Recognition of a DUF5655 domain-containing protein by a minibinder

The target was a DUF5655 domain-containing protein from Eubacteriales, taken as this sequence: MDVLRFFDRRPRELELYQAFAAKVLAARPDTHIRVLKSQITLENRHGFAFVSLPRRKVGEPSVVVSIGLPYRISSPRIWMAVEPYPNRWTHHLLLSDETQLDAELMGWITEAAAFAAAK

The starting design was a 94-residue minibinder: MSSKDKVLVAKAKLFEDDFDAYIVLVSLLNFDGDIPEGAKLIVKALEKFSKKHKDKSKIIKALKAAEEYFEEYGDKLADTVKEAKKLIKKLEKQ

The predicted pose of the binder on its target:
């Protein structure tokens, strides 16, 4: 439905999103997905992650994965981290290949989903 | 929400050359449980900046982008959308 429109003329980005969403849903089947104009949110009681398109040109087709945690991840994979409220960190990373959907990334997703559910 | 949170929201708005400050602020709305309060702080911060900047066009553009995100939340943010639209009209007259 709206996912195809979100990724209009962006077939590689769609594939990356679909691989990501499939892994999240396989681990957490009760995840709600909401397609907005500029982002796709993954939520349970609260949002725990979202997918968006890079605003700047990157060297290859990519999506931005954003993850909400109560602490700062200190990994070189994190392209940008912002703390808009105390103990609320939003981390942005690029997904450009399905092999990047590894145990580390999925671990952060699991932790973010557990945090959002417990709010 | 504290006065520090208001300042943080305003500062995030001024980082528009990187990852869109609206994406950062709206992603907060998605992750934190107090979405209506966060949205009001965004509009209030933009109003404060409009009083400090002579060129209103950036602030108007920022408000229109924030309004668009808020409208995707339906009735939950309807009051804040009204406030944003009112502020846009006010600034467009200046």
């Amino acid at each position: 439905m709206d996912v195809l429109r979100f990724f209009d003329r962006r077939p590689r980005e769609l594939e990356l999103y679909q691989a990501f969403a499939a892994k999240v849903l396989a681990a957490r089947p009760d995840t709600h997905i909401r397609v907005l104009k500029s982002q796709i949110t993954l939520e349970n009681r609260h949002g725990f992650a979202f997918v968006s398109l890079p605003r700047r040109k990157v060297g290859e087709p990519s999506v931005v994965v954003s993850i909400g945690l109560p602490y700062r991840i200190s990994s070189p994979r994190i392209w940008m981290a912002v703390e808009p409220y105390p103990n609320r960190w939003t981390h942005h990373l690029l997904l450009s290949d399905e092999t990047q959907l590894d145990a580390e990334l999925m671990g952060w997703i699991t932790e973010a989903a557990a945090f959002a559910a417990a709010k | 929400m504290s006065s520090k949170d208001k300042v943080l929201v305003a500062k995030a708005k001024l980082f528009e050359d990187d990852f869109d400050a609206y994406i950062v602020l709206v992603s907060l709305l998605n992750f934190d449980g107090d979405i209506p309060e966060g949205a009001k702080l965004i509009v209030k911060a933009l109003e404060k900046f409009s009083k400090k900047h002579k060129d209103k066009s950036k602030i108007i553009k920022a408000l229109k982008a924030a309004e668009e995100y808020f409208e995707e939340y339906g009735d939950k943010l309807a009051d804040t959308v009204k406030e944003a639209k009112k502020l846009i009209k006010k600034l467009e007259k200046q």

The site consisted mostly of target strands and loops. From binder helix 3, Phe31 lay against target Gly47 to Phe50, Gly68 and Thr90, while Leu28 met target Pro84 and Tyr85. Binder helix 5 reached target Leu36 and Lys37. All structures and binding changes described here were predicted by computation, and none was measured. Each mutant of the binder was compared with the reference, the best design up to that point.

1. F31Q+L41G lowered computed binding. Binder Phe31 had filled the patch around target Phe50, whereas Leu41, in helix 4, had no lasting target contact. The mutant could not be placed reliably on the target, so the cause remained uncertain.

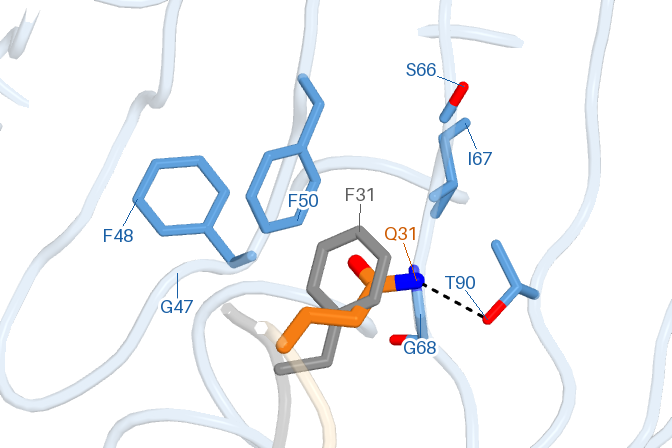
F31Q is shown near target Gly47, Phe50 and Thr90, with the old side chain gray, the new one orange and target residues blue. Here and below, any dashes link polar atoms that lie close in one sampled model; the discussion ignores those that don't recur across predictions.

2. V24L+I35S raised computed binding greatly and became the reference. Binder Val24 had only grazed target Val82, but the longer leucine rested on target Pro84. The binder shifted, its Phe31 leaving target Gly47 to Ala49 for Pro84, Arg88 and Trp89. Binder position 35 made no persistent contact either way, suggesting that the new nonpolar packing mattered, although neither mutation was tested alone.

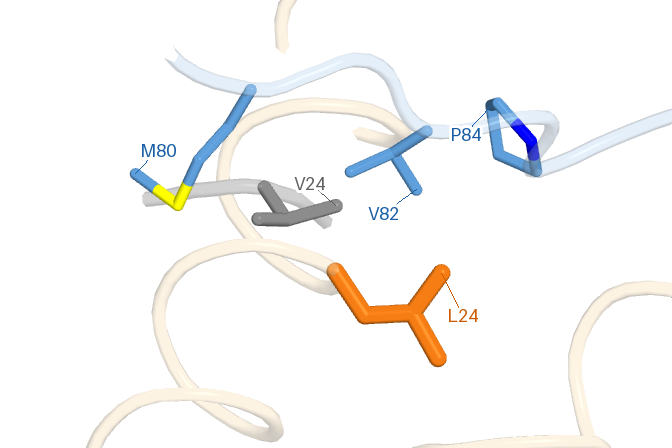
V24L is shown with target Met80, Val82 and Pro84.

3. M1L+N30Q was expected to reduce affinity sharply. Binder Met1 had no stable contact in the reference, while Asn30 hydrogen-bonded to target Gln39 and lay against Phe50. An amide one methylene longer may have fitted poorly, but no dependable model of the complex emerged.

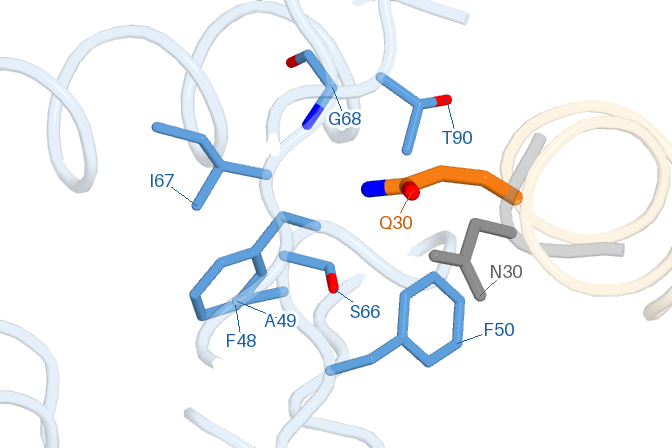
N30Q is shown with target Phe50, Ser66 and Thr90.

4. With S27K+Y73R, computed binding fell steeply. Binder Ser27 had nestled among target Val82, Pro84 and Thr90, and binder Tyr73 against target Arg34 and Leu36. Lysine may have crowded the first spot and arginine repelled target Arg34, though the mutant's placement was too uncertain to tell.

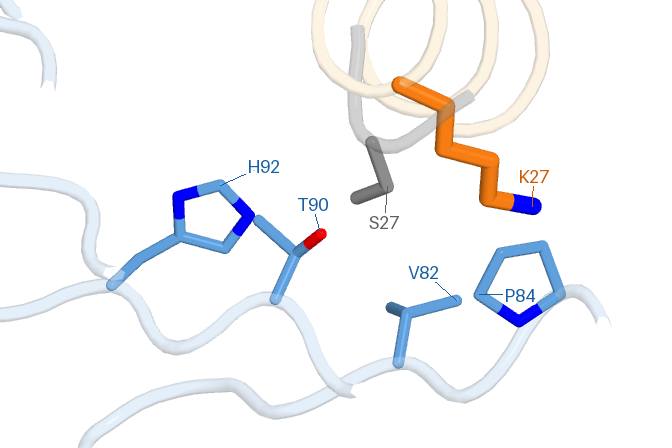
S27K is shown with target Val82, Pro84, Thr90 and His92.

5. Computed binding went down with L24F+L28I. Binder Phe24 kept target Pro84 and added Val82, but binder Ile28 held only Pro84, losing target Tyr85. Branching nearer the backbone perhaps cost more reach than the added ring could repay.

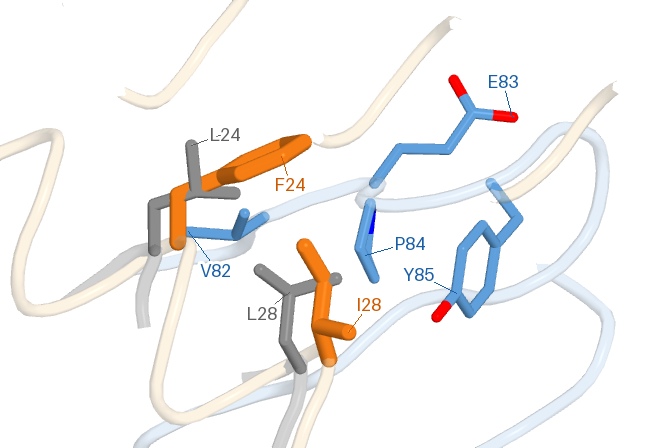
L24F+L28I is shown with target Val82, Pro84 and Tyr85.

6. N30L+Y69L brought a large drop in computed binding. Both original binder residues had hydrogen-bonded to target Gln39, which leucine side chains cannot do. Their packing against target Phe50 and Leu36 also vanished as the binder shifted, so added hydrophobicity apparently offered no substitute.

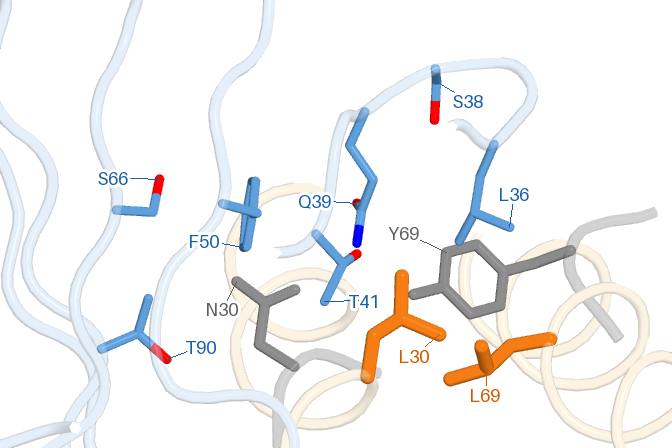
N30L+Y69L is shown with target Leu36, Gln39 and Phe50.

7. F31Q+L41G, now made on top of V24L+I35S, was expected to enhance affinity and became the reference. Binder Gln31 gave up most of the ring's packing but hydrogen-bonded to target Thr90 and the backbone of Trp89. The backbone of binder Ser27 also gained a bond to target Thr90, while binder position 41 stayed out of the interface. The same pair had lowered computed binding in mutant 1, so the intervening shift had probably brought these polar partners within the amide's reach.

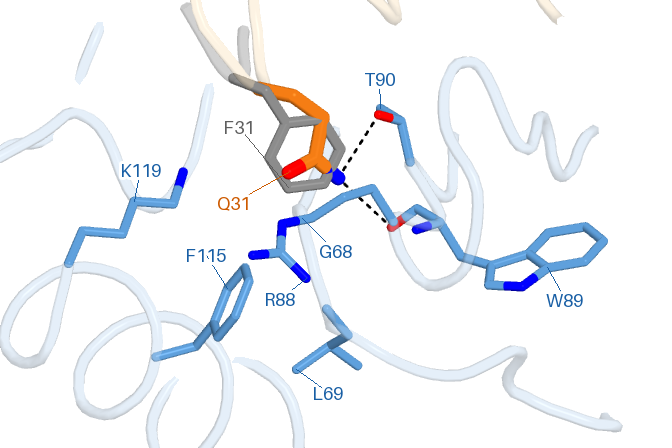
F31Q is shown with target Arg88, Trp89, Thr90 and Lys119.

8. Y22F+Y73D sent computed binding far down. In a shifted complex, binder Phe22 added contacts with target Ser38 and Ser52, and binder Asp73 formed a salt bridge with target Arg34. These evidently did not offset the losses, which included the packing of binder Tyr73 on target Leu36 and of binder Leu24 on target Pro84.

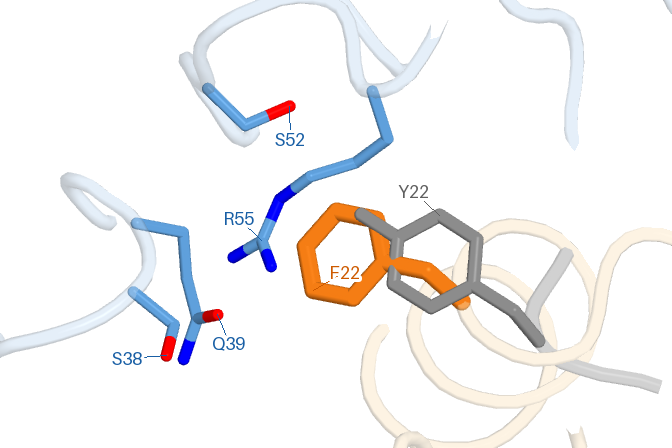
Y22F is shown with target Ser38, Ser52 and Arg55.

9. A large reduction in affinity was expected from N30R+D34Q. Binder Arg30 still bonded to target Gln39 and added Ser66, but left Thr90. Binder Gln34 lay on target Phe50, abandoning the aspartate's hydrogen bonds to target His46 and the Gly47 backbone. Releasing that loop anchor plausibly contributed.

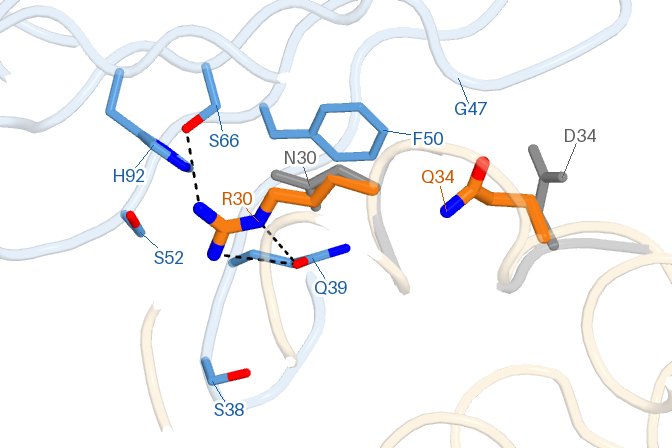
N30R+D34Q is shown with target Gln39, Gly47, Phe50 and Ser66.

10. Q31M+D34E cut computed binding severely. Binder Met31 packed more widely than glutamine but could not keep the hydrogen bonds to target Trp89 and Thr90. Binder Glu34 lost the bond to target His46 and put its negative charge near target Glu43. Either change could have been costly.

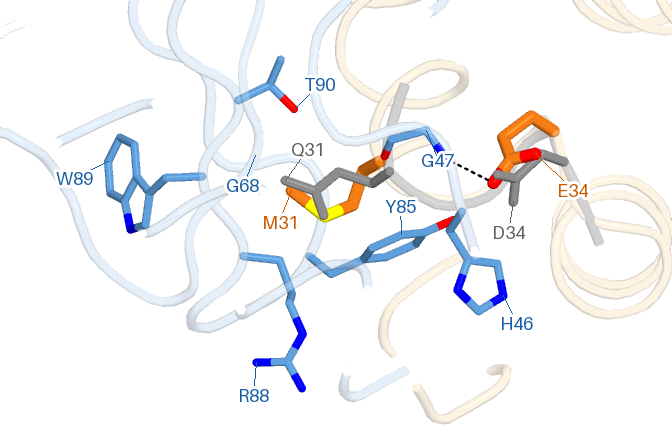
Q31M+D34E is shown with target His46, Gly47, Trp89 and Thr90.

11. Computed binding was much lower for L28V+E68Q. Binder Val28, like isoleucine before it, fell short of target Tyr85. Neutral Gln68 in the binder also forfeited a salt bridge to target Lys37, so both contacting helices lost an interaction.

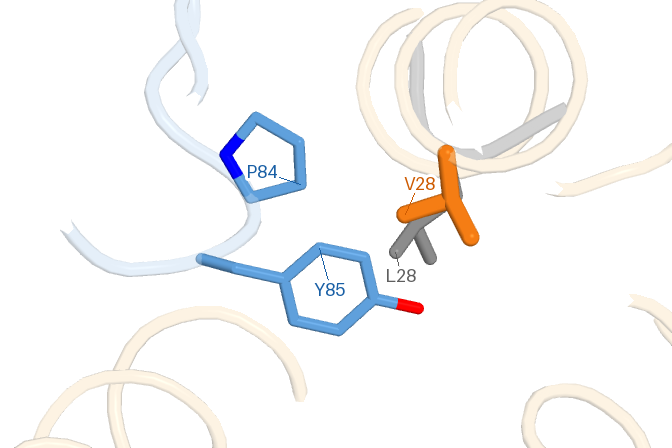
L28V is shown with target Pro84 and Tyr85.

12. I23Q+E72K was expected to reduce affinity greatly. Binder Ile23 had covered target Met80, Val82 and His92, a largely nonpolar patch, and binder Glu72 had lain against target Leu36 and Lys37. The mutant docked differently, without either set of contacts. A polar amide probably suited the first patch poorly, as did a positive charge the second.

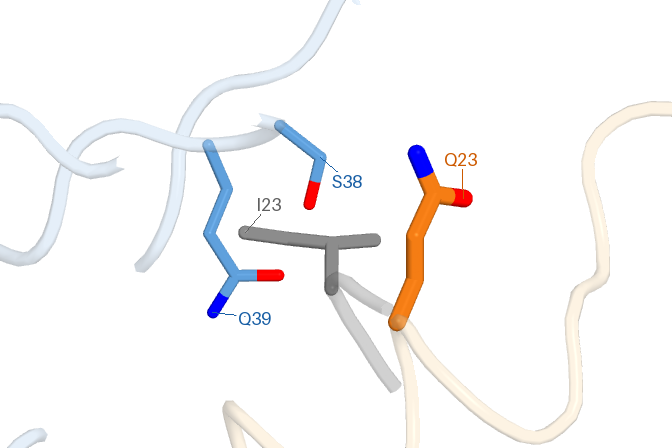
I23Q is shown near target Ser38 and Gln39, with the old binder laid onto the new pose.

13. For L28F+D34E, computed binding dropped a long way. Binder Phe28 still met target Pro84 and Tyr85, but the binder shifted, its Glu34 disengaged and its Ile23 left target Val82. The bulkier ring, the longer acid or both may have disturbed the fit.

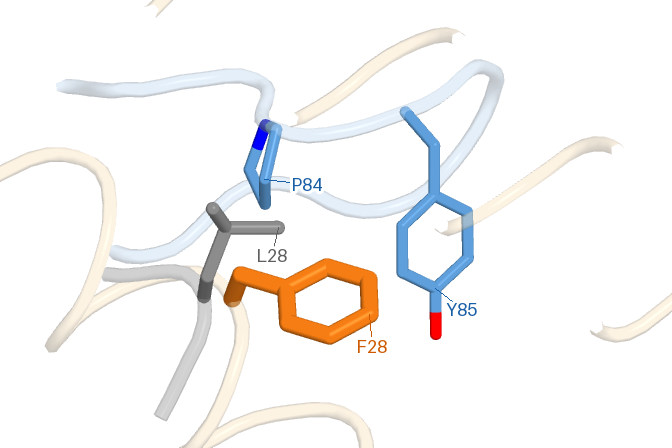
L28F is shown with target Pro84 and Tyr85.

14. D32Y+S35T lowered computed binding heavily. Binder Asp32 had hydrogen-bonded to target Tyr85, which the new tyrosine only brushed, and binder Leu28 lost that ring too. Binder position 35 remained marginal beside target His46, making the disruption around Tyr85 the likelier cause.

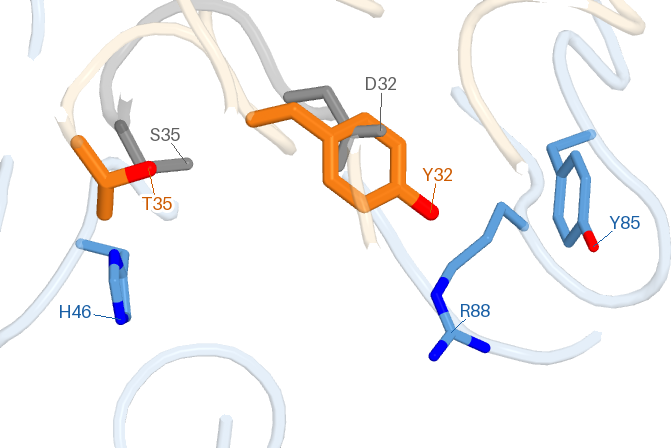
D32Y+S35T is shown with target His46, Tyr85 and Arg88.

15. Much weaker affinity was expected for N30P+S35D. Binder Pro30 could not preserve the bond to target Gln39, and binder Asp35 found no lasting partner. Proline, lacking a backbone NH, may also have distorted helix 3, whose Ile23 slipped off target Val82 and His92 as the binder shifted.

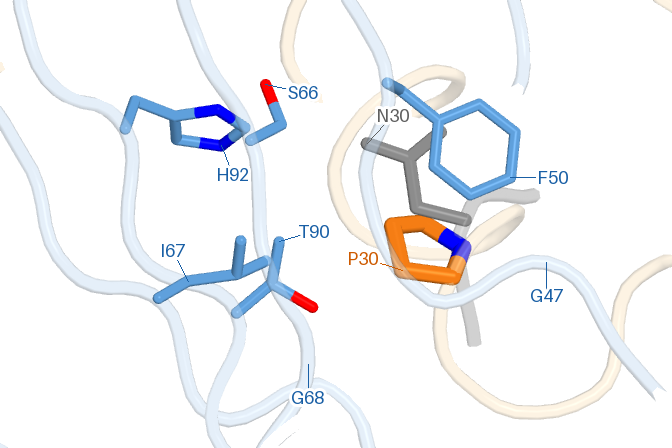
N30P is shown with target Phe50, Gly68 and Thr90.

16. With V9A+S27N, computed binding again went far down. Binder Val9 had merely skimmed target Glu83, and alanine lost that touch. Binder Asn27 kept the bond to target His92 but lost the Pro84 contact and the backbone bond to Thr90. Binder Ile23 also lost packing, suggesting that position 27 had little room beyond a serine.

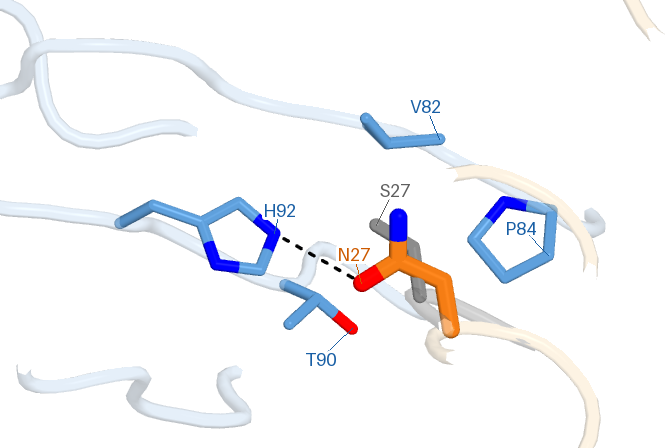
S27N is shown with target Val82, Pro84, Thr90 and His92.

17. D34S+E68D was expected to reduce affinity. Binder Ser34 retained the bond to the target Gly47 backbone but let go of His46, and binder Asp68 scarcely reached target Lys37. Keeping the charge was apparently insufficient for that salt bridge without glutamate's length.

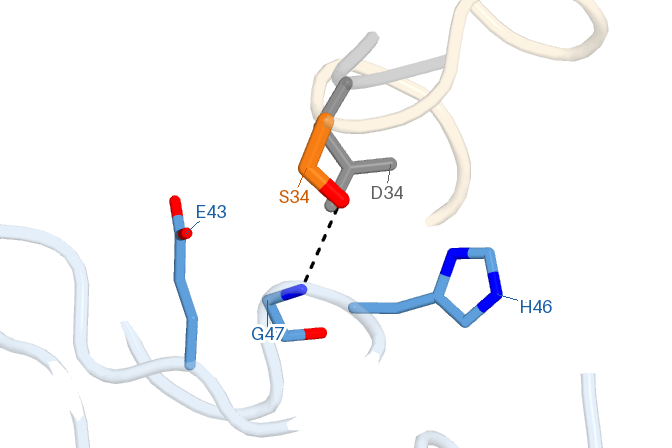
D34S is shown with target Glu43, His46 and Gly47.

The best design was mutant 7, carrying V24L+F31Q+I35S+L41G, with computed binding far above that of the start: MSSKDKVLVAKAKLFEDDFDAYILLVSLLNQDGDSPEGAKGIVKALEKFSKKHKDKSKIIKALKAAEEYFEEYGDKLADTVKEAKKLIKKLEKQ

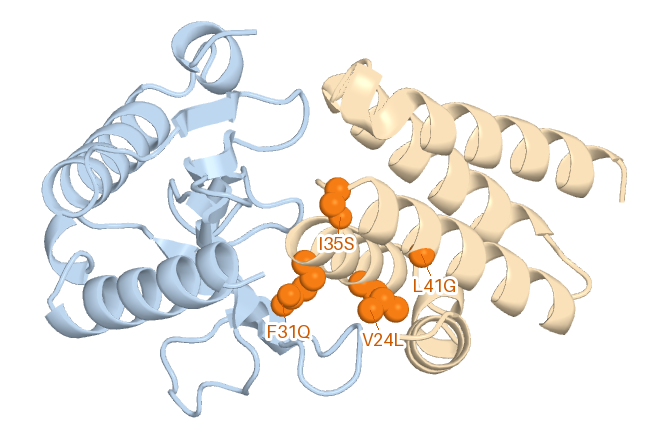
The final complex is shown with the target pale blue, the binder pale orange and the side chains that differ from the start as orange spheres.

Because mutations came in pairs, preferences at single positions remained inferences. Along binder helix 3, the predictions favored aliphatic side chains on the target surface from Met80 to Tyr85: isoleucine at 23 and leucine at 24 and 28, around a small serine at 27. Further along, they favored polar groups of matched length: Asn30 for target Gln39, Asp32 for target Tyr85, and Asp34 for target His46 and Gly47. Binder Gln31, bonding to target Trp89 and Thr90, was favored only once V24L+I35S was present. On helix 5, they favored Glu68 and Glu72 beside target Lys37, and Tyr69 and Tyr73 against target Leu36. In the binder, the predictions argued against enlarging position 27, β-branching at 28, replacing Asn30 or Asp34, placing positive charge near target Arg34 and Lys37, and trading established hydrogen bonds for nonpolar bulk.